# Side-chain swaps in a nanobody against a Caudoviricetes DUF7352 protein

The target is a DUF7352 domain-containing protein from Caudoviricetes, the tailed phages, and the sequence used may be just one domain of it. Its site combines strands and loops with parts of both chain ends. All structures and outcomes here are computed predictions, and none has been tested by experiment.

Target sequence: MTTKTVVHRVTIPFADETLVQLPGFVRALHAAPARPHIDPTETSIELWYLAIADIDEVMDVRVRVAGTGHPFTFRADHLASFLTNGGQFVWHVFVEYPLEEKLR

Starting nanobody: EVQLQASGGGLVQAGGSLRLSCAASRSSFALVTRGWYRQAPGKQRELVASIFRSASKEYPDSVKGRFAISRDNAENTVYLQMNSLKPEDTAVYYCNTRDMFLEEFWGQGTQVTVSS

The two are predicted to dock like this:
């Protein structure tokens, strides 16, 4: 199979946890506060991800956000960190992939 | 590292059917694509079926309508159902996969021989 890859972008809420359905999803690449032209209210995040081109199949991807110093119990891979409110707050974005399942 | 084990080959008469299996050592989520290739003596290895995660499938014209790939996530196994077999389907069949970093892994081949 010839694998053609593409980077897609989606806007998601700036929230502790977001479940998003992403077509052709391979893995997440980056996240950042939404650019002002996308969302001037600073209530959303842009998420970029690697995908296989022209695949309509979606995957549920769980995105989690935590502030510096705030404890959390989830297991997820760090994706990006960014500043808000003029640099007063630092946020860390994680993507939760399904764990490797034992035989089921 | 991903380990793949292909099985289910054998001798079958033309017009017959055969089902190949490919078990993987990693979960279905970690393996973004699964595929089957074949190589006849003196020929290049060619794709015969591929599946993206669980649903999106691709076949070359030479097998379209006769071969079907499917995936069993509970057993981390993909299958190739081969119907209406022809002598020209005779080859060693290999399964492969790509992980989330698009690294490719191959199984050992299983011989399929179709007699007239």
């Amino acid at each position: 199979m010839t694998t053609k890859t593409v980077v897609h972008r989606v806007t998601i809420p700036f929230a502790d946890e977001t479940l998003v359905q992403l077509p052709g999803f391979v893995r997440a690449l980056h996240a950042a506060p939404a650019r002002p032209h996308i969302d001037p209210t600073e209530t959303s995040i842009e998420l970029w991800y690697l995908a296989i081109a022209d695949i309509d199949e979606v995957m549920d991807v769980r995105v989690r956000v935590a502030g510096t110093g705030h404890p959390f119990t989830f297991r997820a891979d760090h994706l990006a960190s960014f500043l808000t409110n003029g640099g007063q707050f630092v946020w860390h974005v994680f993507v939760e992939y399904p764990l490797e399942e034992k035989l089921r | 590292e991903v380990q793949l084990q292909a099985s289910g080959g054998g001798l079958v008469q033309a017009g017959g059917s055969l089902r190949l299996s490919c078990a993987a050592s990693r979960s279905s989520f970690a393996l973004v694509t699964r595929g089957w290739y074949r190589q006849a003596p003196g020929k290049q290895r060619e794709l015969v079926a591929s599946i993206f995660r669980s649903a999106s499938k691709e076949y070359p014209d030479s097998v379209k309508g006769r071969f079907a790939i499917s995936r069993d996530n509970a057993e981390n196994t993909v299958y190739l159902q081969m119907n209406s077999l022809k002598p020209e389907d005779t080859a060693v069949y290999y399964c492969n996969t790509r992980d989330m970093f698009l690294e490719e892994f191959w199984g050992q081949g299983t011989q399929v021989t179709v007699s007239s």

Numbering is sequential along each chain and follows no antibody scheme. At the start, the nanobody's CDR1 lies against target V26, M59 and the Y97–E100 stretch. CDR2 meets target G24, F25 and the I52–M59 stretch, CDR3 reaches target T3, R27 and Y97, and the framework touches target M1. Each variant is built on the running best, initially this design, and compared with it.

## F29V/S56D/R98L

F29V/S56D/R98L comes out far behind in the prediction and has no reliable pose. Binder F29 originally packs against target M59, Y97 and P98, S56 bonds through its backbone to target E57, and R98 hydrogen-bonds to target T3. A smaller hydrophobe, an acid beside an acid and a lost donor could each be responsible.

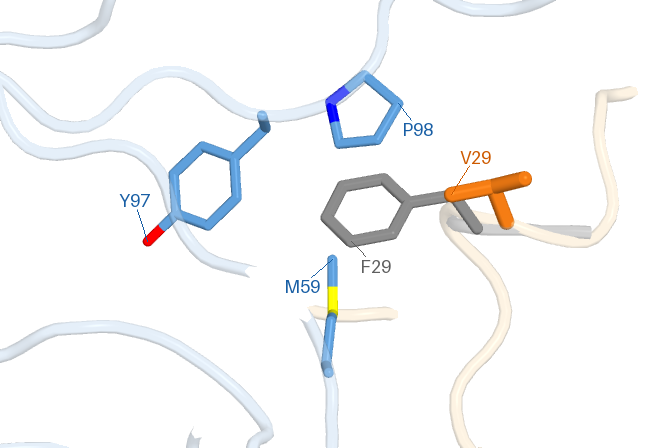
F29V, laid onto the earlier pose near target M59, Y97 and P98, with the old side chain gray, the new one orange and target residues blue. The close-ups each come from a single predicted structure, whose polar contacts are dashed; the text counts only contacts that most of the models share.

## R53L

With R53L, the modelled interaction gets much weaker and no dependable pose emerges. In CDR2, R53 hydrogen-bonds to the backbone of target F25 and packs against target M59. Leucine cannot donate that bond, which may matter while no other binder residue supplies one to F25.

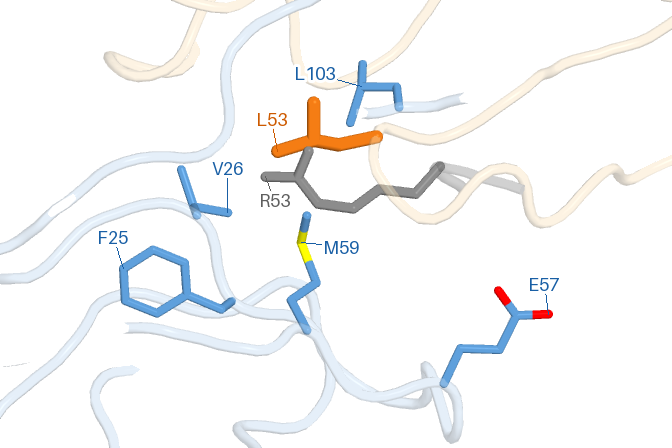
R53L beside target F25, V26, E57, M59 and L103.

## F52Y

F52Y improves the modelled interface and becomes the running best. This CDR2 ring still lies against target G24, I52, I55 and E57, and the residue now hydrogen-bonds to the target F25 backbone. The pose shifts, and binder S50 leaves target M1. The added hydroxyl probably anchors the ring without sacrificing its packing.

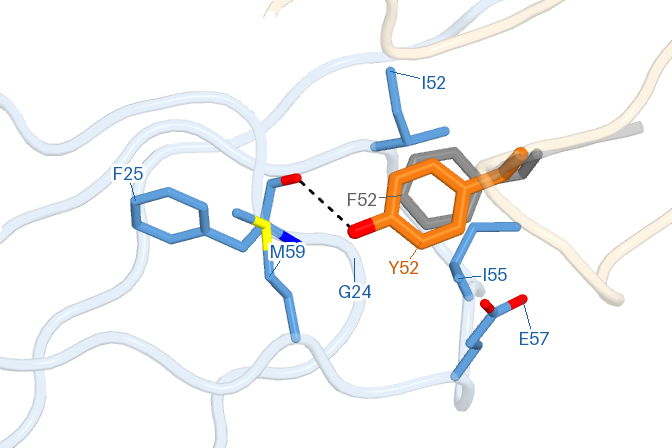
F52Y among target G24, F25, I52, I55, E57 and M59.

## E58R/L102Y

The prediction puts E58R/L102Y behind the running best. Binder position 58, previously without a steady partner, now packs against target M1. In CDR3, L102 only grazes target T5, V26, L50 and I52, whereas tyrosine settles against V26, as does binder M100. These added contacts do not explain the decline.

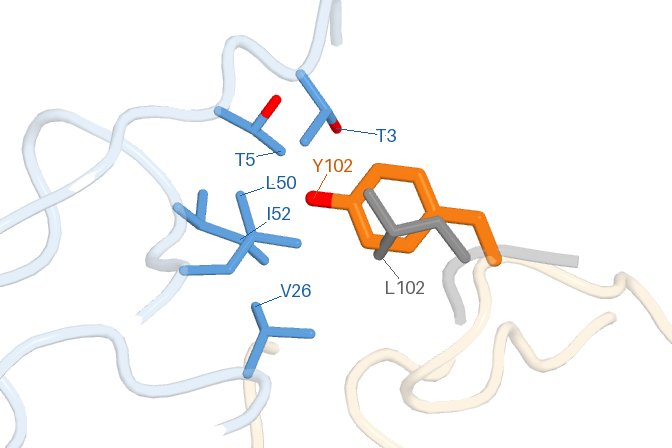
L102Y near target T3, T5, V26, L50 and I52.

## A55K/S56F

A55K/S56F strengthens the modelled interaction, and both swaps are carried forward. These CDR2 positions keep their backbone bonds to target E57. Lysine adds packing against E57, while phenylalanine gives up serine's extra hydrogen bond to it and remains against target I55. Binder S50 regains target M1. A positive charge near the glutamate and a ring beside the isoleucine are both plausible benefits, but their effects cannot be separated.

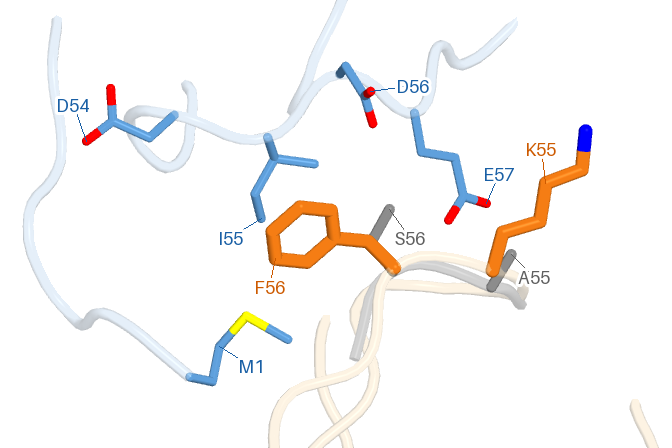
S56F and A55K near target M1, D54, I55, D56 and E57.

## R53G/F101Y

R53G/F101Y comes out ahead in the prediction and is the new running best. Glycine gives up the bond to the target F25 backbone and only brushes target E57 and M59. In CDR3, tyrosine packs against target R27 as phenylalanine did. The pose shifts, bringing binder Y52 against target F25 and M59, and binder A30 against target L99.

With Y52 already bonding to F25, arginine may have become dispensable, and its removal may let the ring settle closer. Neither swap is tested alone.

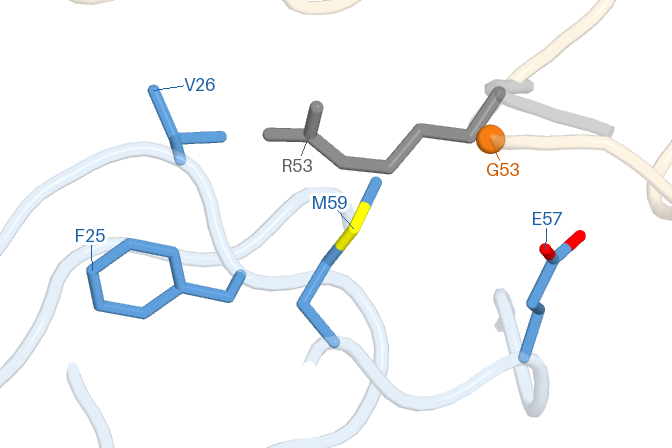
R53G near target F25, V26, E57 and M59.

## S54I/Y101R

The modelled interface deteriorates with S54I/Y101R. Binder I54 keeps the backbone bond to target E57 and reaches target R104, but loses serine's side-chain bond to E57. Binder R101 scarcely meets target R27, where tyrosine packed. The missing hydroxyl and the pairing of like charges are both possible costs, and new packing of binder L47 on target M1 does not make up the difference.

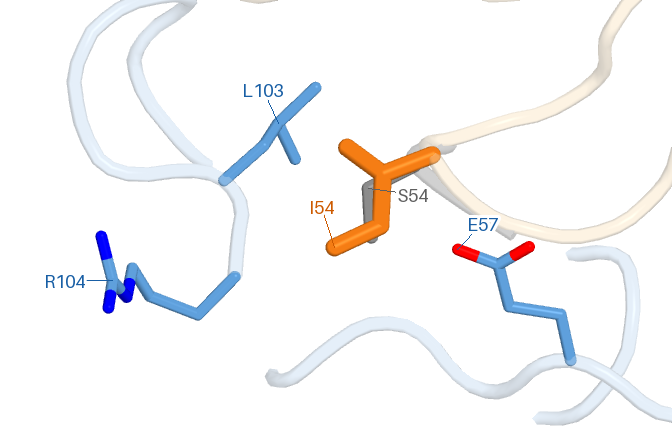
S54I with target E57, L103 and R104.

## V32I/S50I

V32I/S50I falls far behind in the prediction, with no trustworthy pose. In the running best, V32 of CDR1 rests on target V26 and S50 of CDR2 on target M1. Both swaps add bulk at existing contacts, so crowding is possible, though neither can be singled out.

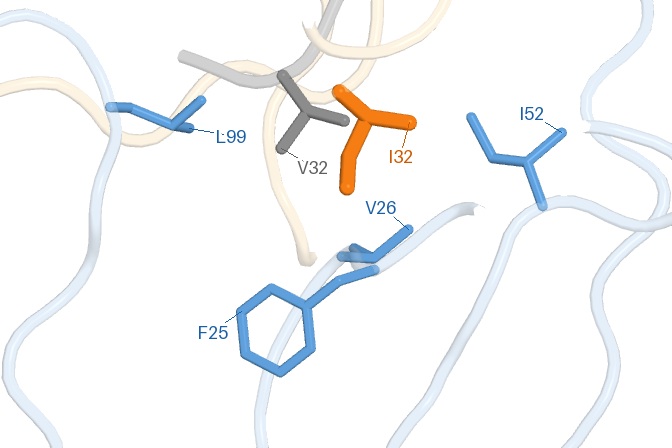
V32I, laid onto the earlier pose, near target F25, V26, I52 and L99.

## A30F

A30F leaves the modelled interaction about level, and the running best stands. In CDR1, alanine packs against target L99, whereas phenylalanine lies against target F25, M59, Y97 and P98. Binder N73 also gains target E100. The ring suits this hydrophobic patch chemically, yet the broader contact brings no clear gain.

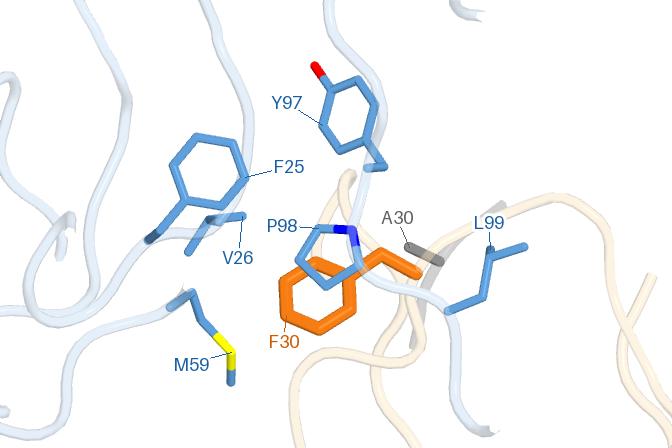
A30F beside target F25, V26, M59, Y97, P98 and L99.

## E103R

E103R makes little difference to the prediction and is not kept. Neither side chain at this CDR3 position has a steady target partner, which probably explains why reversing the charge is tolerated. Binder R98 loses its packing against target T3 without evident cost.

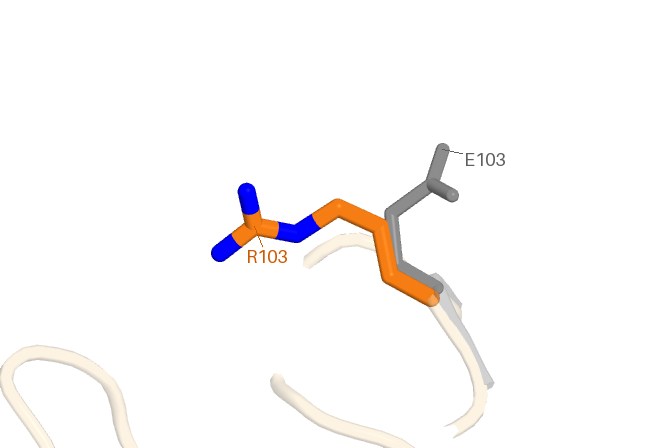
E103R, with no target residue close enough to be drawn.

## Y52N

Y52N greatly weakens the modelled interaction and leaves the pose uncertain. Binder Y52 spans target M1, G24, F25, I52, I55, E57 and M59 and bonds to the F25 backbone. Asparagine can form hydrogen bonds, but probably lacks the reach and broad surface that either aromatic residue offers here.

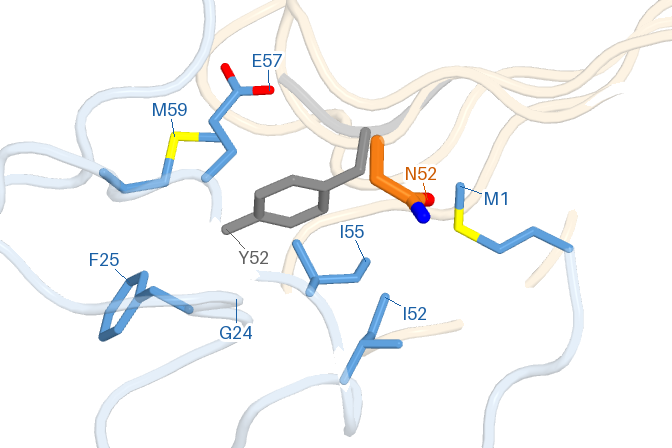
Y52N, laid onto the earlier pose, among target M1, G24, F25, I52, I55, E57 and M59.

## R26P/L102A

Under R26P/L102A, the modelled interface deteriorates sharply. Proline removes binder R26's contact with the like-charged target R104. Alanine loses binder L102's packing against target V26 and only skims target R27. Binder L31 gains target E100, but binder A30 and R98 lose their packing on target L99 and T3. Lost hydrophobic contact or a constrained CDR1 backbone may outweigh any relief of repulsion.

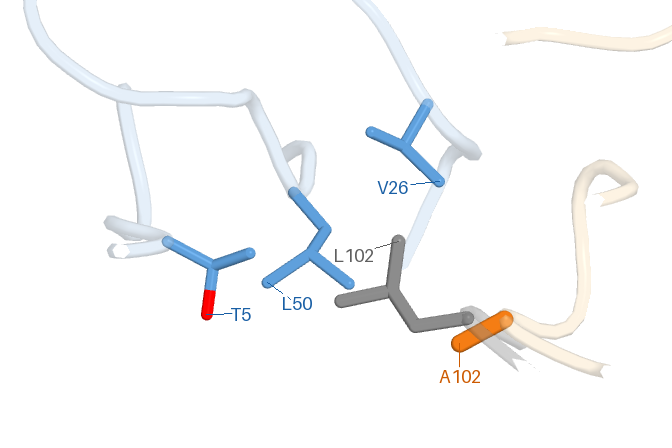
L102A near target T5, V26 and L50.

## I51D/Y52F

I51D/Y52F ends up far behind in the prediction, without a credible pose. Phenylalanine removes the hydroxyl that bonds to the target F25 backbone, although earlier designs hold a pose with F52. Binder I51 hardly touches target M1, but this position commonly faces into a nanobody's core, where aspartate could unsettle CDR2.

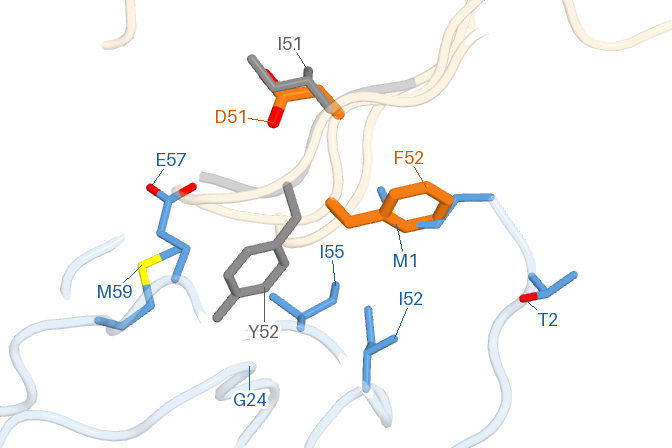
Y52F and I51D, laid onto the earlier pose, near target M1, T2, G24, I52, I55, E57 and M59.

## S27G/Y101Q

The modelled interaction gets weaker with S27G/Y101Q. Binder position 27 trades a marginal contact with target R104 for one with target E101. Binder Q101 packs against target R27 and adds a hydrogen bond to it, but binder M100 and R98 lose their packing on target R27 and T3. A ring may support this region better than a flexible amide, or glycine may loosen CDR1.

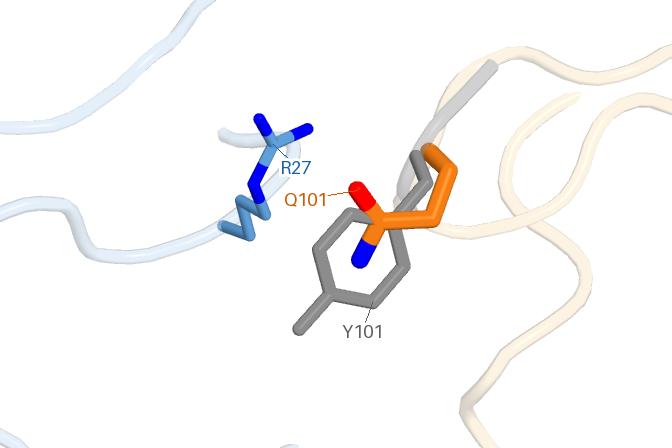
Y101Q beside target R27.

## S50P/G53I/E58Q

S50P/G53I/E58Q makes the modelled interface much worse, and no reliable pose is found. Binder S50 and E58 both lie against target M1 in the running best, while G53 sits near target E57 and M59. Proline could distort the strand, and isoleucine could crowd the neighbouring Y52, but the cause is unresolved.

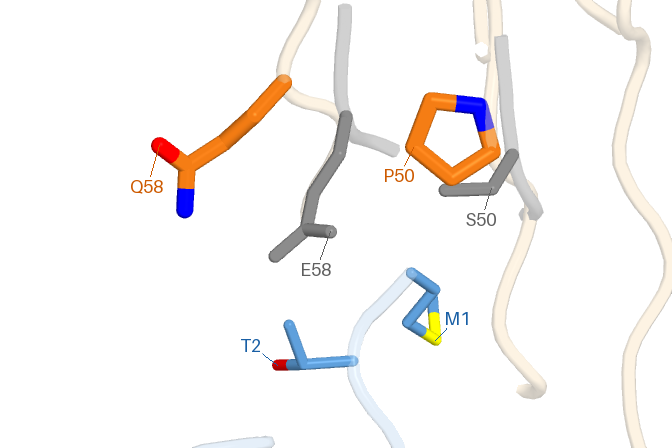
E58Q and S50P, laid onto the earlier pose, near target M1 and T2.

## L31F/V32I/S50R

L31F/V32I/S50R trails the running best in the prediction. Binder position 31 still has no steady partner, and I32 packs against target V26 as valine did. Arginine reduces binder S50's packing on target M1 to a glancing contact, while binder R98 gains a hydrogen bond to target T3. A pose survives with I32, suggesting that V32I alone does not account for the V32I/S50I result.

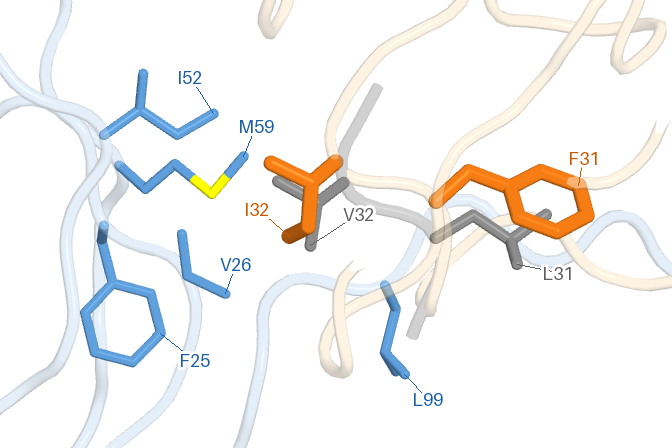
V32I and L31F near target F25, V26, I52, M59 and L99.

## A30F/L31I/E104H

With A30F/L31I/E104H, the modelled interaction gets stronger, and the variant becomes the running best. Binder F30 leaves alanine's partner, target L99, for target F25, V26, M59, Y97 and P98. I31 packs against target E100, where leucine had no steady contact, and CDR3 position 104 still has no stable partner.

Binder L47 gains target M1 as binder S50 and F56 lose it, and binder R98 exchanges packing for a hydrogen bond to target T3. Since A30F alone is about neutral, the gain appears to need at least one of the accompanying swaps.

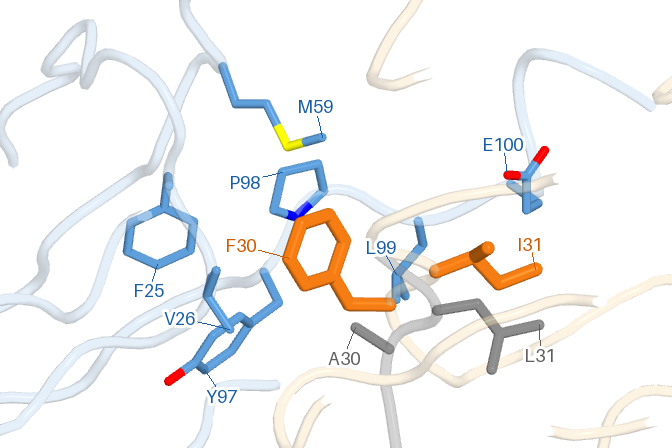
A30F and L31I with target F25, V26, M59, Y97, P98, L99 and E100.

## S27R/R34V/G53D

S27R/R34V/G53D comes out far behind in the prediction. The pose shifts, none of the new side chains holds a steady contact, and binder F30 loses target V26. Binder S27 only brushed target L99, E100 and E101, but R34 formed a salt bridge with target E100 that valine cannot make. Aspartate at binder position 53 may also be repelled by target E57.

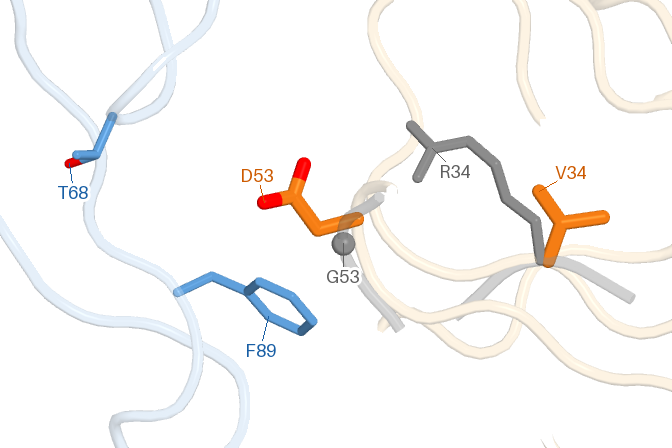
G53D and R34V, with the old binder laid onto the new pose and target T68 and F89 drawn.

## The final design

The best design overall carries A30F/L31I/F52Y/R53G/A55K/S56F/F101Y/E104H. It comes out far ahead of the start in the prediction, and its interface is modelled with confidence.

Final nanobody: EVQLQASGGGLVQAGGSLRLSCAASRSSFFIVTRGWYRQAPGKQRELVASIYGSKFKEYPDSVKGRFAISRDNAENTVYLQMNSLKPEDTAVYYCNTRDMYLEHFWGQGTQVTVSS

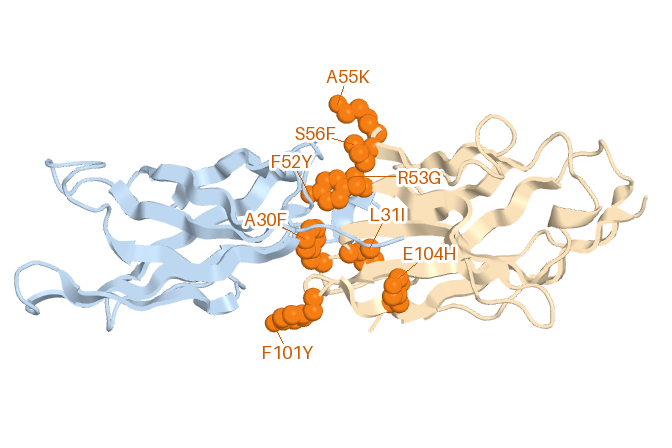
The whole final complex, with the target pale blue, the binder pale orange and side chains that differ from the start as orange spheres.

## What the predictions favor

The clearest preference is for tyrosine at binder position 52, packing across target G24, F25, I52, I55, E57 and M59 while bonding to the F25 backbone. The remaining preferences rest largely on combined swaps and modelled contacts. In CDR2, they favor glycine at 53 alongside that tyrosine, serine at 54 to bond with target E57, and K55 and F56 against target E57 and I55, with their backbone bonds intact.

In CDR1, the favored arrangement has F30 on the hydrophobic patch around target M59 and Y97, V32 on target V26, and I31 and the positively charged R34 at target E100. In CDR3, it keeps R98 bonded to target T3, M100 and an aromatic residue at 101 against target R27, and leucine at 102 against target V26.

The predictions argue against a small polar residue at binder position 52 and, less directly, against bulky hydrophobes or an acid at 53, replacing S50 and putting a charge at 51. Extra contacts alone do not guarantee a stronger modelled interaction.